The binder covers a surface on a C_GCAxxG_C_C family protein where the target's first helix lies beside a loop and helix near its C-terminus. The patch mixes hydrophobic side chains with charged ones, and the binder meets it with its second and third helices.

Target sequence: MDYRVNKAIEKHCKGYNCSQAVLCAYHDLIGLEEEQAFRLAEGFGSGMGGLRDTCGAVTGMFMAASYLASDGDREKNASRKSCYELIHTLGDKFKEKNGSLRCDELLQCEQHKRHEKLCTSYVEDAAQLLEAYIKKTSV

Starting binder sequence: GEEQFKSIIRKLRNMLRRLREQGIEAKAKVYFEFKATIAEYKALGVPSKYSKEIEDLMFEVADELERQ

This is the structural model for those sequences.
């Protein structure tokens, strides 16, 4: 198990919400102190503030991936297309494995109802996808 | 065989006891054990007289793992 993937699981088990667990496990790679990542992600648990929309593990993954893929250039917009393409790729891979990006739909999946997938499982899956992207872009 | 189902029951009962006694401190380790134990149960692939007890225990462990 990759170090940060394991950390995301541990943080979720310790009471971090799904978005906090993923983002905080990768805080060092996105230039944030853990507390800053914790505060940033806090509202995205329970499918974004309890709306049961996008899964918190997915939003945490997306925030980290967006930071890593962006060049930060406020004038050129050169990295926007590649950021969007990455988010689509990660979202599609998560959907392929779990059937949806949405909290309400994930909770209704047979695997979740049968307790074969837990919310911690979605944290693990999101962190693994993020880790795979990071490894692919490292030299 | 039947001993594999009994082993799964013992593992699930042990996990549930640890979660109830240790709470948060047990969750990460139990999560990994639970995932492996579910894989063992699925690999057996057939109904048995133990299946209801196993599935009831799985629900209880999952509830404790997801408890806030």
């Amino acid at each position: 198990m990759d170090y940060r993937v394991n950390k995301a699981i541990e943080k979720h088990c310790k009471g971090y919400n799904c978005s906090q667990a993923v983002l905080c496990a990768y805080h060092d790679l996105i230039g944030l102190e853990e507390e800053q990542a914790f505060r940033l992600a806090e509202g995205f648990g329970s499918g974004m503030g309890g709306l049961r929309d996008t899964c918190g593990a997915v939003t945490g993954m997306f925030m980290a991936a967006s930071y890593l893929a962006s060049d930060g250039d406020r004038e050129k917009n050169a990295s926007r297309k590649s950021c969007y393409e990455l988010i689509h790729t990660l979202g599609d891979k998560f959907k392929e494995k779990n059937g949806s990006l949405r909290c309400d739909e994930l909770l209704q999946c047979e695997q979740h109802k049968r307790h074969e997938k837990l919310c911690t499982s979605y944290v693990e899956d999101a962190a693994q996808l993020l880790e795979a992207y990071i490894k692919k872009t490292s030299v | 065989g039947e001993e594999q189902f009994k082993s799964i029951i013992r593992k699930l009962r042990n996990m549930l006891r640890r979660l109830r006694e240790q709470g948060i401190e047990a969750k990460a380790k139990v999560y990994f054990e639970f995932k492996a134990t579910i894989a063992e149960y699925k690999a057996l692939g057939v109904p048995s007289k133990y299946s209801k007890e196993i599935e009831d225990l799985m629900f209880e462990v999952a509830d404790e793992l997801e408890r806030q």

All structures and binding effects here are computed, not measured. Each variant carries substitutions in the binder and is compared with the reference, the best design up to that point.

## Variant 1

Is Y31L an upgrade over the starting design for predicted binding?

Result: No, it's a large downgrade. Tyr31, on binder helix 2, lies against target Ile9, Leu118, Thr120 and Ser121 and hydrogen-bonds to Glu124. With leucine, the binder cannot be placed reliably, probably because both the broad ring and its hydroxyl are gone.

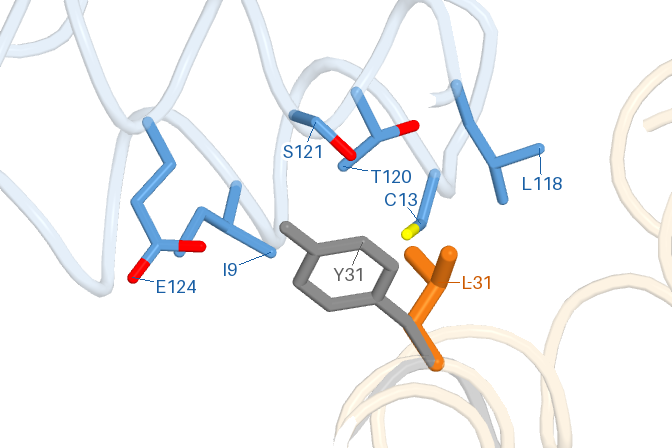
Y31L overlaid on the reference pose near target Ile9, Leu118 and Glu124, with the old side chain gray, the new one orange and target residues blue. Only one of the repeated predictions is pictured each time, with dashes for its possible hydrogen bonds; the text counts only contacts that most of the models share.

## Variant 2

Does K27E compromise predicted recognition of the target?

Result: Yes, severely. Lys27 on binder helix 2 rests against target Cys13, and the variant has no dependable binding arrangement. The reversed charge may be repelled by nearby target Glu10.

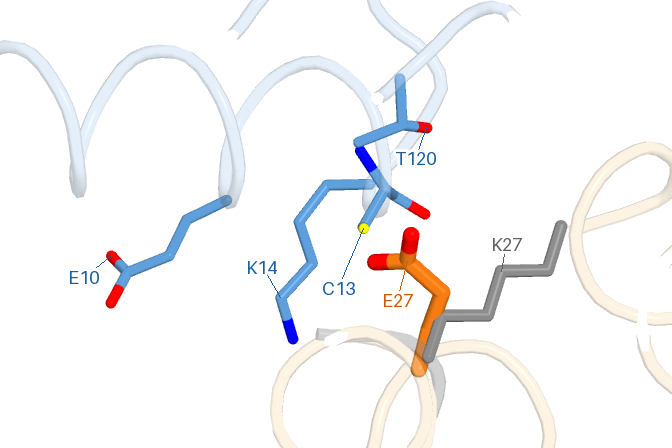
K27E overlaid on the reference pose, with target Glu10, Cys13 and Lys14.

## Variant 3

Does modelled binding survive L65F intact?

Result: Yes, and it improves. On binder helix 3, Leu65 touches target Leu118, whereas phenylalanine also reaches Cys13 and Thr120. The larger ring plausibly fills this space better, although contacts elsewhere shift too. L65F is carried forward.

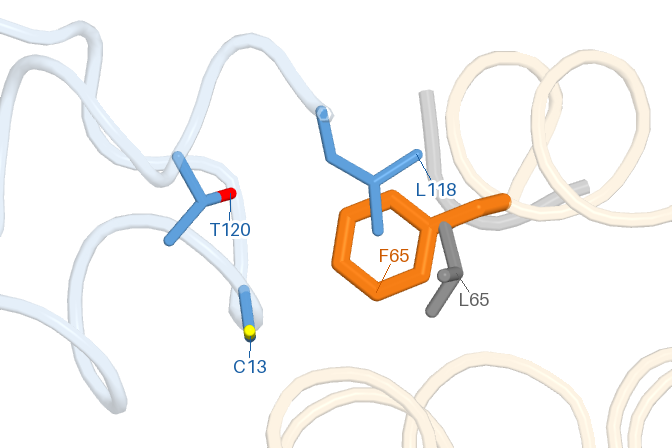
L65F beside target Cys13, Leu118 and Thr120.

## Variant 4

Is Y31Q/K35M/E66L a predicted upgrade over the reference?

Result: No, it's a steep downgrade. In the reference, binder Tyr31 hydrogen-bonds to target Glu124, Lys35 forms a salt bridge with that same residue, and Glu66 bonds to the backbone of target Cys119. The variant's placement is uncertain. Losing the tyrosine may be enough, but the substitutions are not separated.

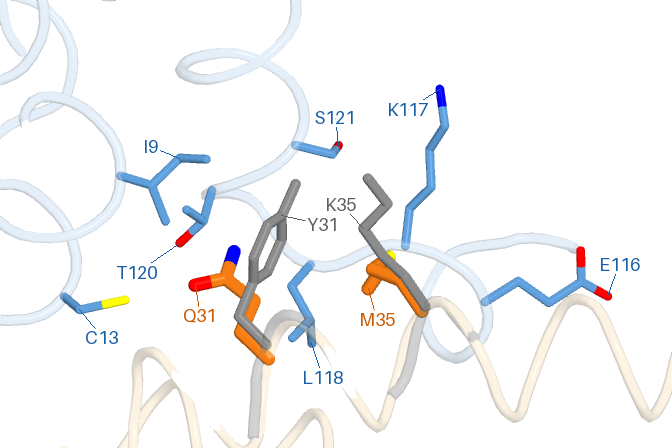
Y31Q/K35M overlaid on the reference pose, with target Ile9, Leu118 and Ser121.

## Variant 5

Does K27V/M58V/F65M compromise modelled recognition?

Result: Yes, recognition is badly compromised. Beforehand, binder Lys27 touches target Cys13, Met58 touches target Glu116, and Phe65 spans target Cys13, Leu118 and Thr120. Afterwards, no convincing complex emerges. Each replacement is smaller, so lost packing is a reasonable guess, with no single culprit identified.

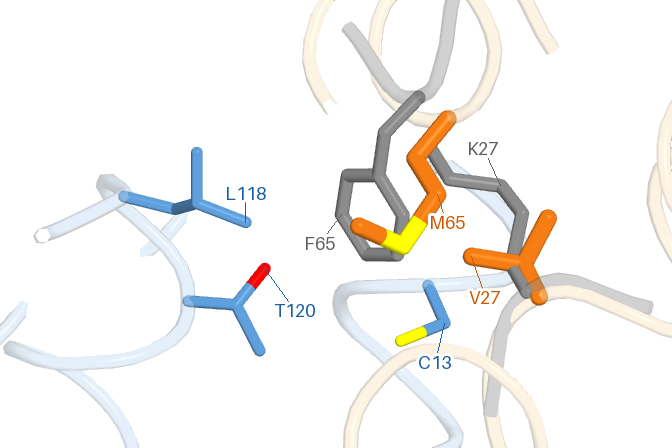
K27V/F65M with target Cys13, Leu118 and Thr120.

## Variant 6

Does predicted binding survive S7E/M15L/A28F intact?

Result: Yes, and it strengthens. Ala28 on binder helix 2 only grazes the target, while Phe28 lies against target Asn6, Ile9 and Glu10. Binder positions 7 and 15, on helix 1, make no lasting contact before or after. The added ring is a plausible cause, but its effect is not isolated. All three substitutions enter the reference.

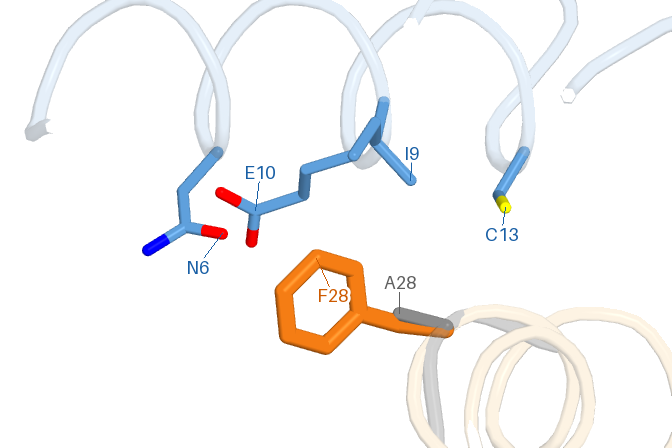
A28F beside target Asn6, Ile9 and Glu10.

## Variant 7

Is M58L/F65L/E66Q an upgrade for computed binding?

Result: No, it's a downgrade. Binder Met58 leans on target His115 and Glu116, whereas Leu58 merely brushes His115. Leu65 still meets target Leu118, and Gln66 touches that residue and bonds to the target's Cys119 backbone. Those glutamine contacts apparently fail to offset the changes at 58 and 65.

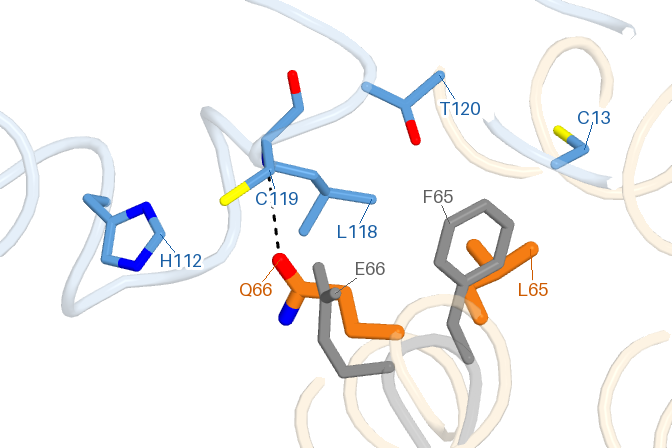
F65L/E66Q with target Leu118, Cys119 and Thr120.

## Variant 8

Does F65L alone compromise predicted recognition?

Result: Yes, recognition is compromised. Both side chains reach target Leu118, but binder Met58 loses touch with target Glu116. This reversal supports a preference for the phenylalanine ring and could account for the previous variant's decline.

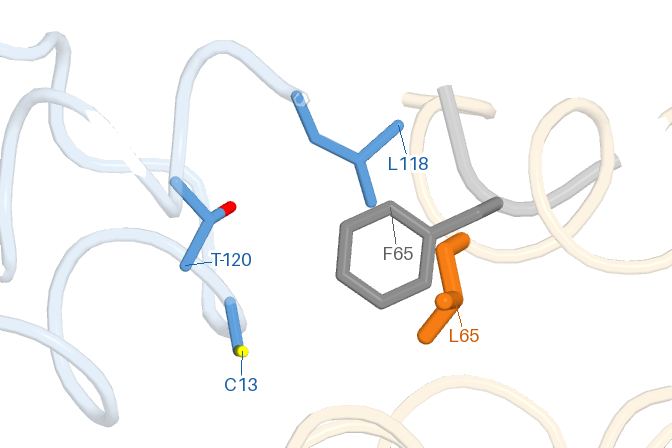
F65L beside target Cys13, Leu118 and Thr120.

## Variant 9

Does computed binding come through F59K intact?

Result: Yes, and it improves. Position 59 on binder helix 3 contacts target His115 with either residue, and binder Met58 loses its contact with target Glu116, so the contacts do not explain the gain. Lysine may simply suit these polar surroundings better. F59K joins the reference.

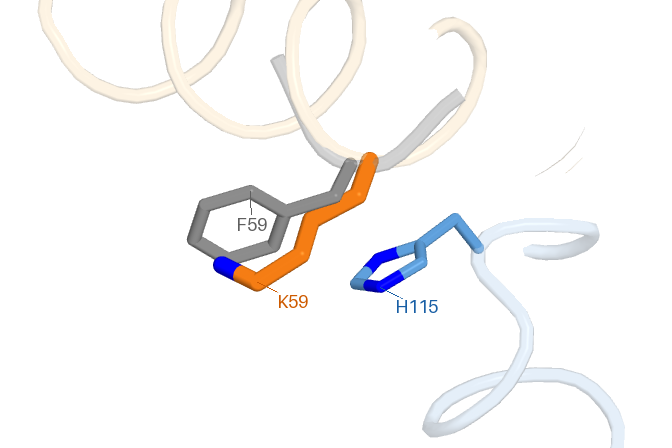
F59K beside target His115.

## Variant 10

Is E66R an upgrade over the reference for predicted binding?

Result: No, it's a sideways move. Glu66 on binder helix 3 hydrogen-bonds to the backbone of target Cys119, while arginine finds no stable partner. The bond seems dispensable, though new contacts from binder Met58 to target His115 and Glu116 may compensate. The reference keeps Glu66.

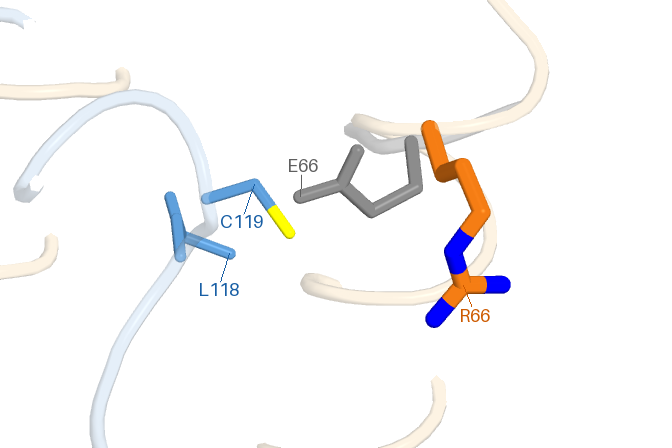
E66R with target Leu118 and Cys119.

## Variant 11

Is K35Q/K42Y/F65E expected to compromise recognition?

Result: Yes, greatly. The substitutions remove the binder lysines that pair with target Glu124 and Glu116, and replace the ring against target Leu118 with an acid. No trustworthy docking arrangement remains. Lost salt bridges and a charge beside a hydrophobic residue could each contribute.

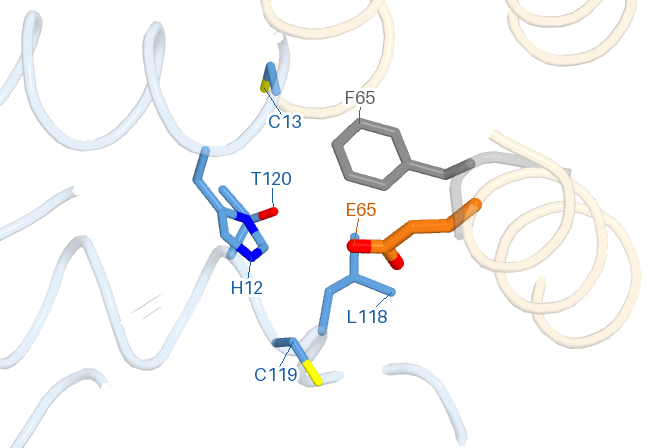
F65E overlaid on the reference pose, with target Cys13, Leu118 and Thr120.

## Variant 12

Does modelled binding survive Y31H intact?

Result: No, it weakens sharply. Binder His31 retains the hydrogen bond to target Glu124 and the contacts with Ile9 and Thr120, but no longer reaches Leu118 or Ser121. This suggests that the hydrogen bond is insufficient without the packing of tyrosine's larger, less polar ring.

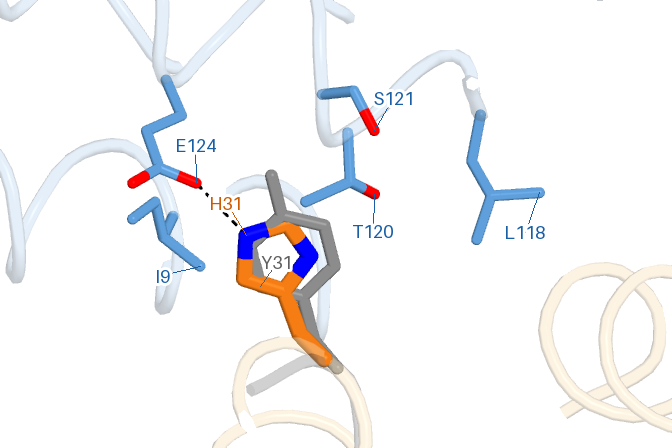
Y31H among target Ile9, Leu118, Thr120, Ser121 and Glu124.

## Variant 13

Is F28Y an upgrade for predicted binding?

Result: No, the two are about level. Binder Tyr28 keeps the ring's contacts with target Ile9 and Glu10 and adds a hydrogen bond to Asn6. Such a bond may gain little because its partners must give up bonds to water. Phe28 stays.

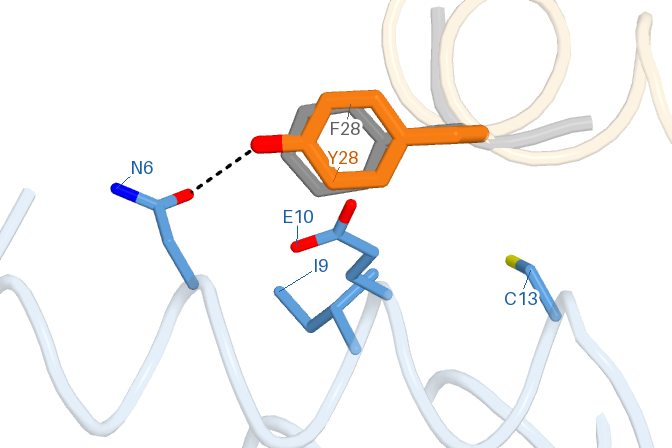
F28Y beside target Asn6, Ile9 and Glu10.

## Variant 14

Does F32L compromise computed recognition of the target?

Result: No, recognition is essentially unaffected. Phe32 on binder helix 2 covers target Met1 and Ile9, while leucine only skims Met1. That packing appears to matter little, perhaps because binder Phe28 and Tyr31 also cover Ile9. The reference retains Phe32.

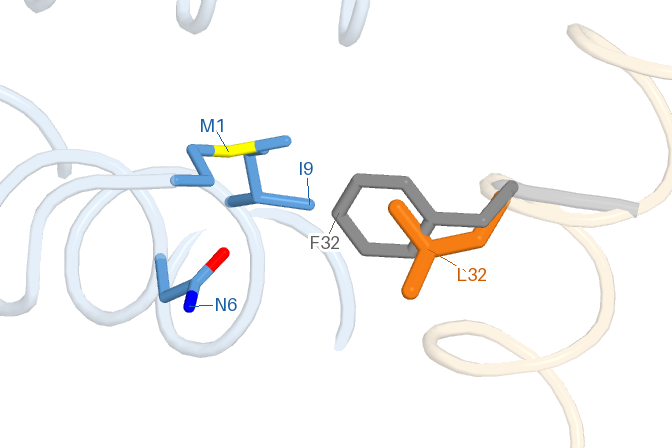
F32L with target Met1, Asn6 and Ile9.

## Variant 15

Does predicted binding survive F28I/F65W/E66D intact?

Result: No, it weakens. Binder Ile28 trades target Ile9 for Cys13, and Trp65 trades target Thr120 for Cys13. The shorter Asp66 loses the hydrogen bond to the target's Cys119 backbone. Any of these shifts could contribute.

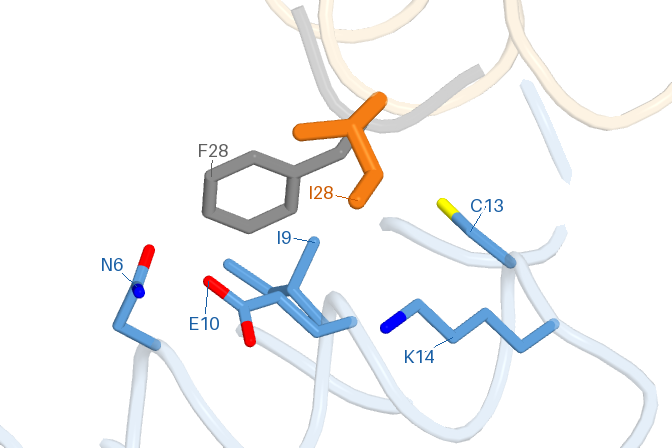
F28I beside target Ile9, Glu10 and Cys13.

## Variant 16

Is Y31L a predicted upgrade when made in the current reference?

Result: No, it's again a large downgrade. Without binder Tyr31 bridging target Ile9 and Leu118 and bonding to Glu124, the binder has no well-defined position. The substitutions adopted since the start apparently cannot make up for this loss.

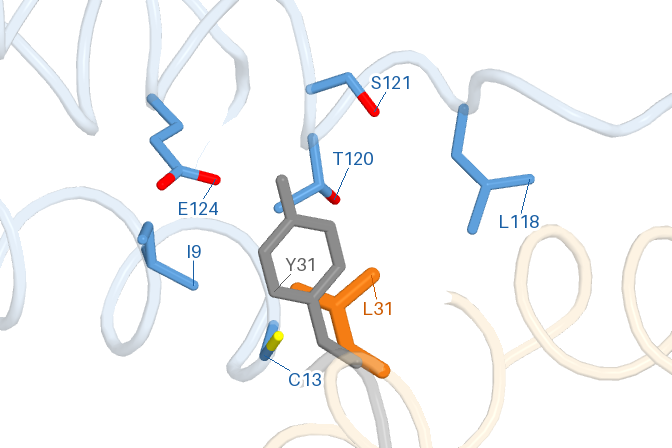
Y31L with target Ile9, Leu118 and Glu124.

## Variant 17

Does F65W alone compromise modelled recognition?

Result: Yes, recognition suffers. Binder Trp65 keeps phenylalanine's contacts with target Leu118 and Thr120 and adds Cys13, while binder Glu66 loses its bond to the target's Cys119 backbone. Since E66R loses that bond without a clear penalty, an awkward fit of the bulkier ring may be the better explanation. Phe65 stays.

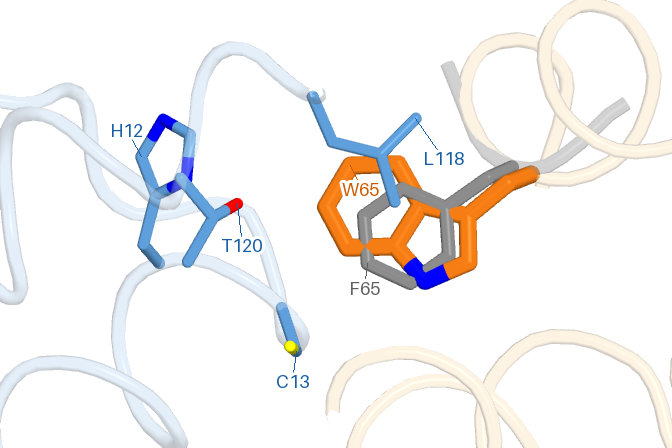
F65W beside target Cys13, Leu118 and Thr120.

## The resulting design

The best design overall is variant 9, which carries S7E/M15L/A28F/F59K/L65F. Its predicted binding is far better than that of the starting design, and its interface is modelled with confidence.

Final binder sequence: GEEQFKEIIRKLRNLLRRLREQGIEAKFKVYFEFKATIAEYKALGVPSKYSKEIEDLMKEVADEFERQ

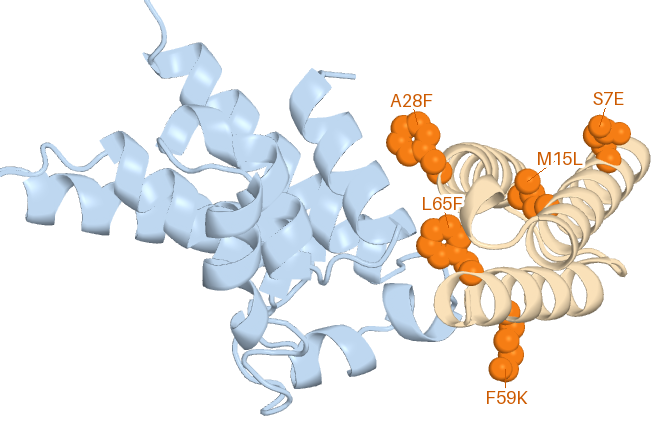
The whole final complex, with the target pale blue, the binder pale orange and side chains that differ from the start as orange spheres.

## What does this target want from a binder?

Above all, the predictions favor tyrosine at binder position 31, where it packs between target Ile9 and Leu118 and hydrogen-bonds to Glu124. At binder position 65, against target Leu118 and Thr120, they favor phenylalanine over both the smaller leucine and the larger tryptophan. At position 28, phenylalanine and tyrosine serve about equally over target Ile9 and Glu10, although the gain from a ring there is seen only alongside other substitutions.

Around these rings, the predictions favor lysine over glutamate at binder position 27 and over phenylalanine at 59. The best design also keeps Lys35 and Lys42 paired with target Glu124 and Glu116, though neither is tested alone. Positions 32 and 66 look more forgiving, tolerating leucine and arginine respectively.

The changes to avoid are replacing Tyr31, placing an acid at 27, and shrinking or enlarging Phe65. An added hydrogen bond or a bigger ring does not by itself improve predicted binding on this surface.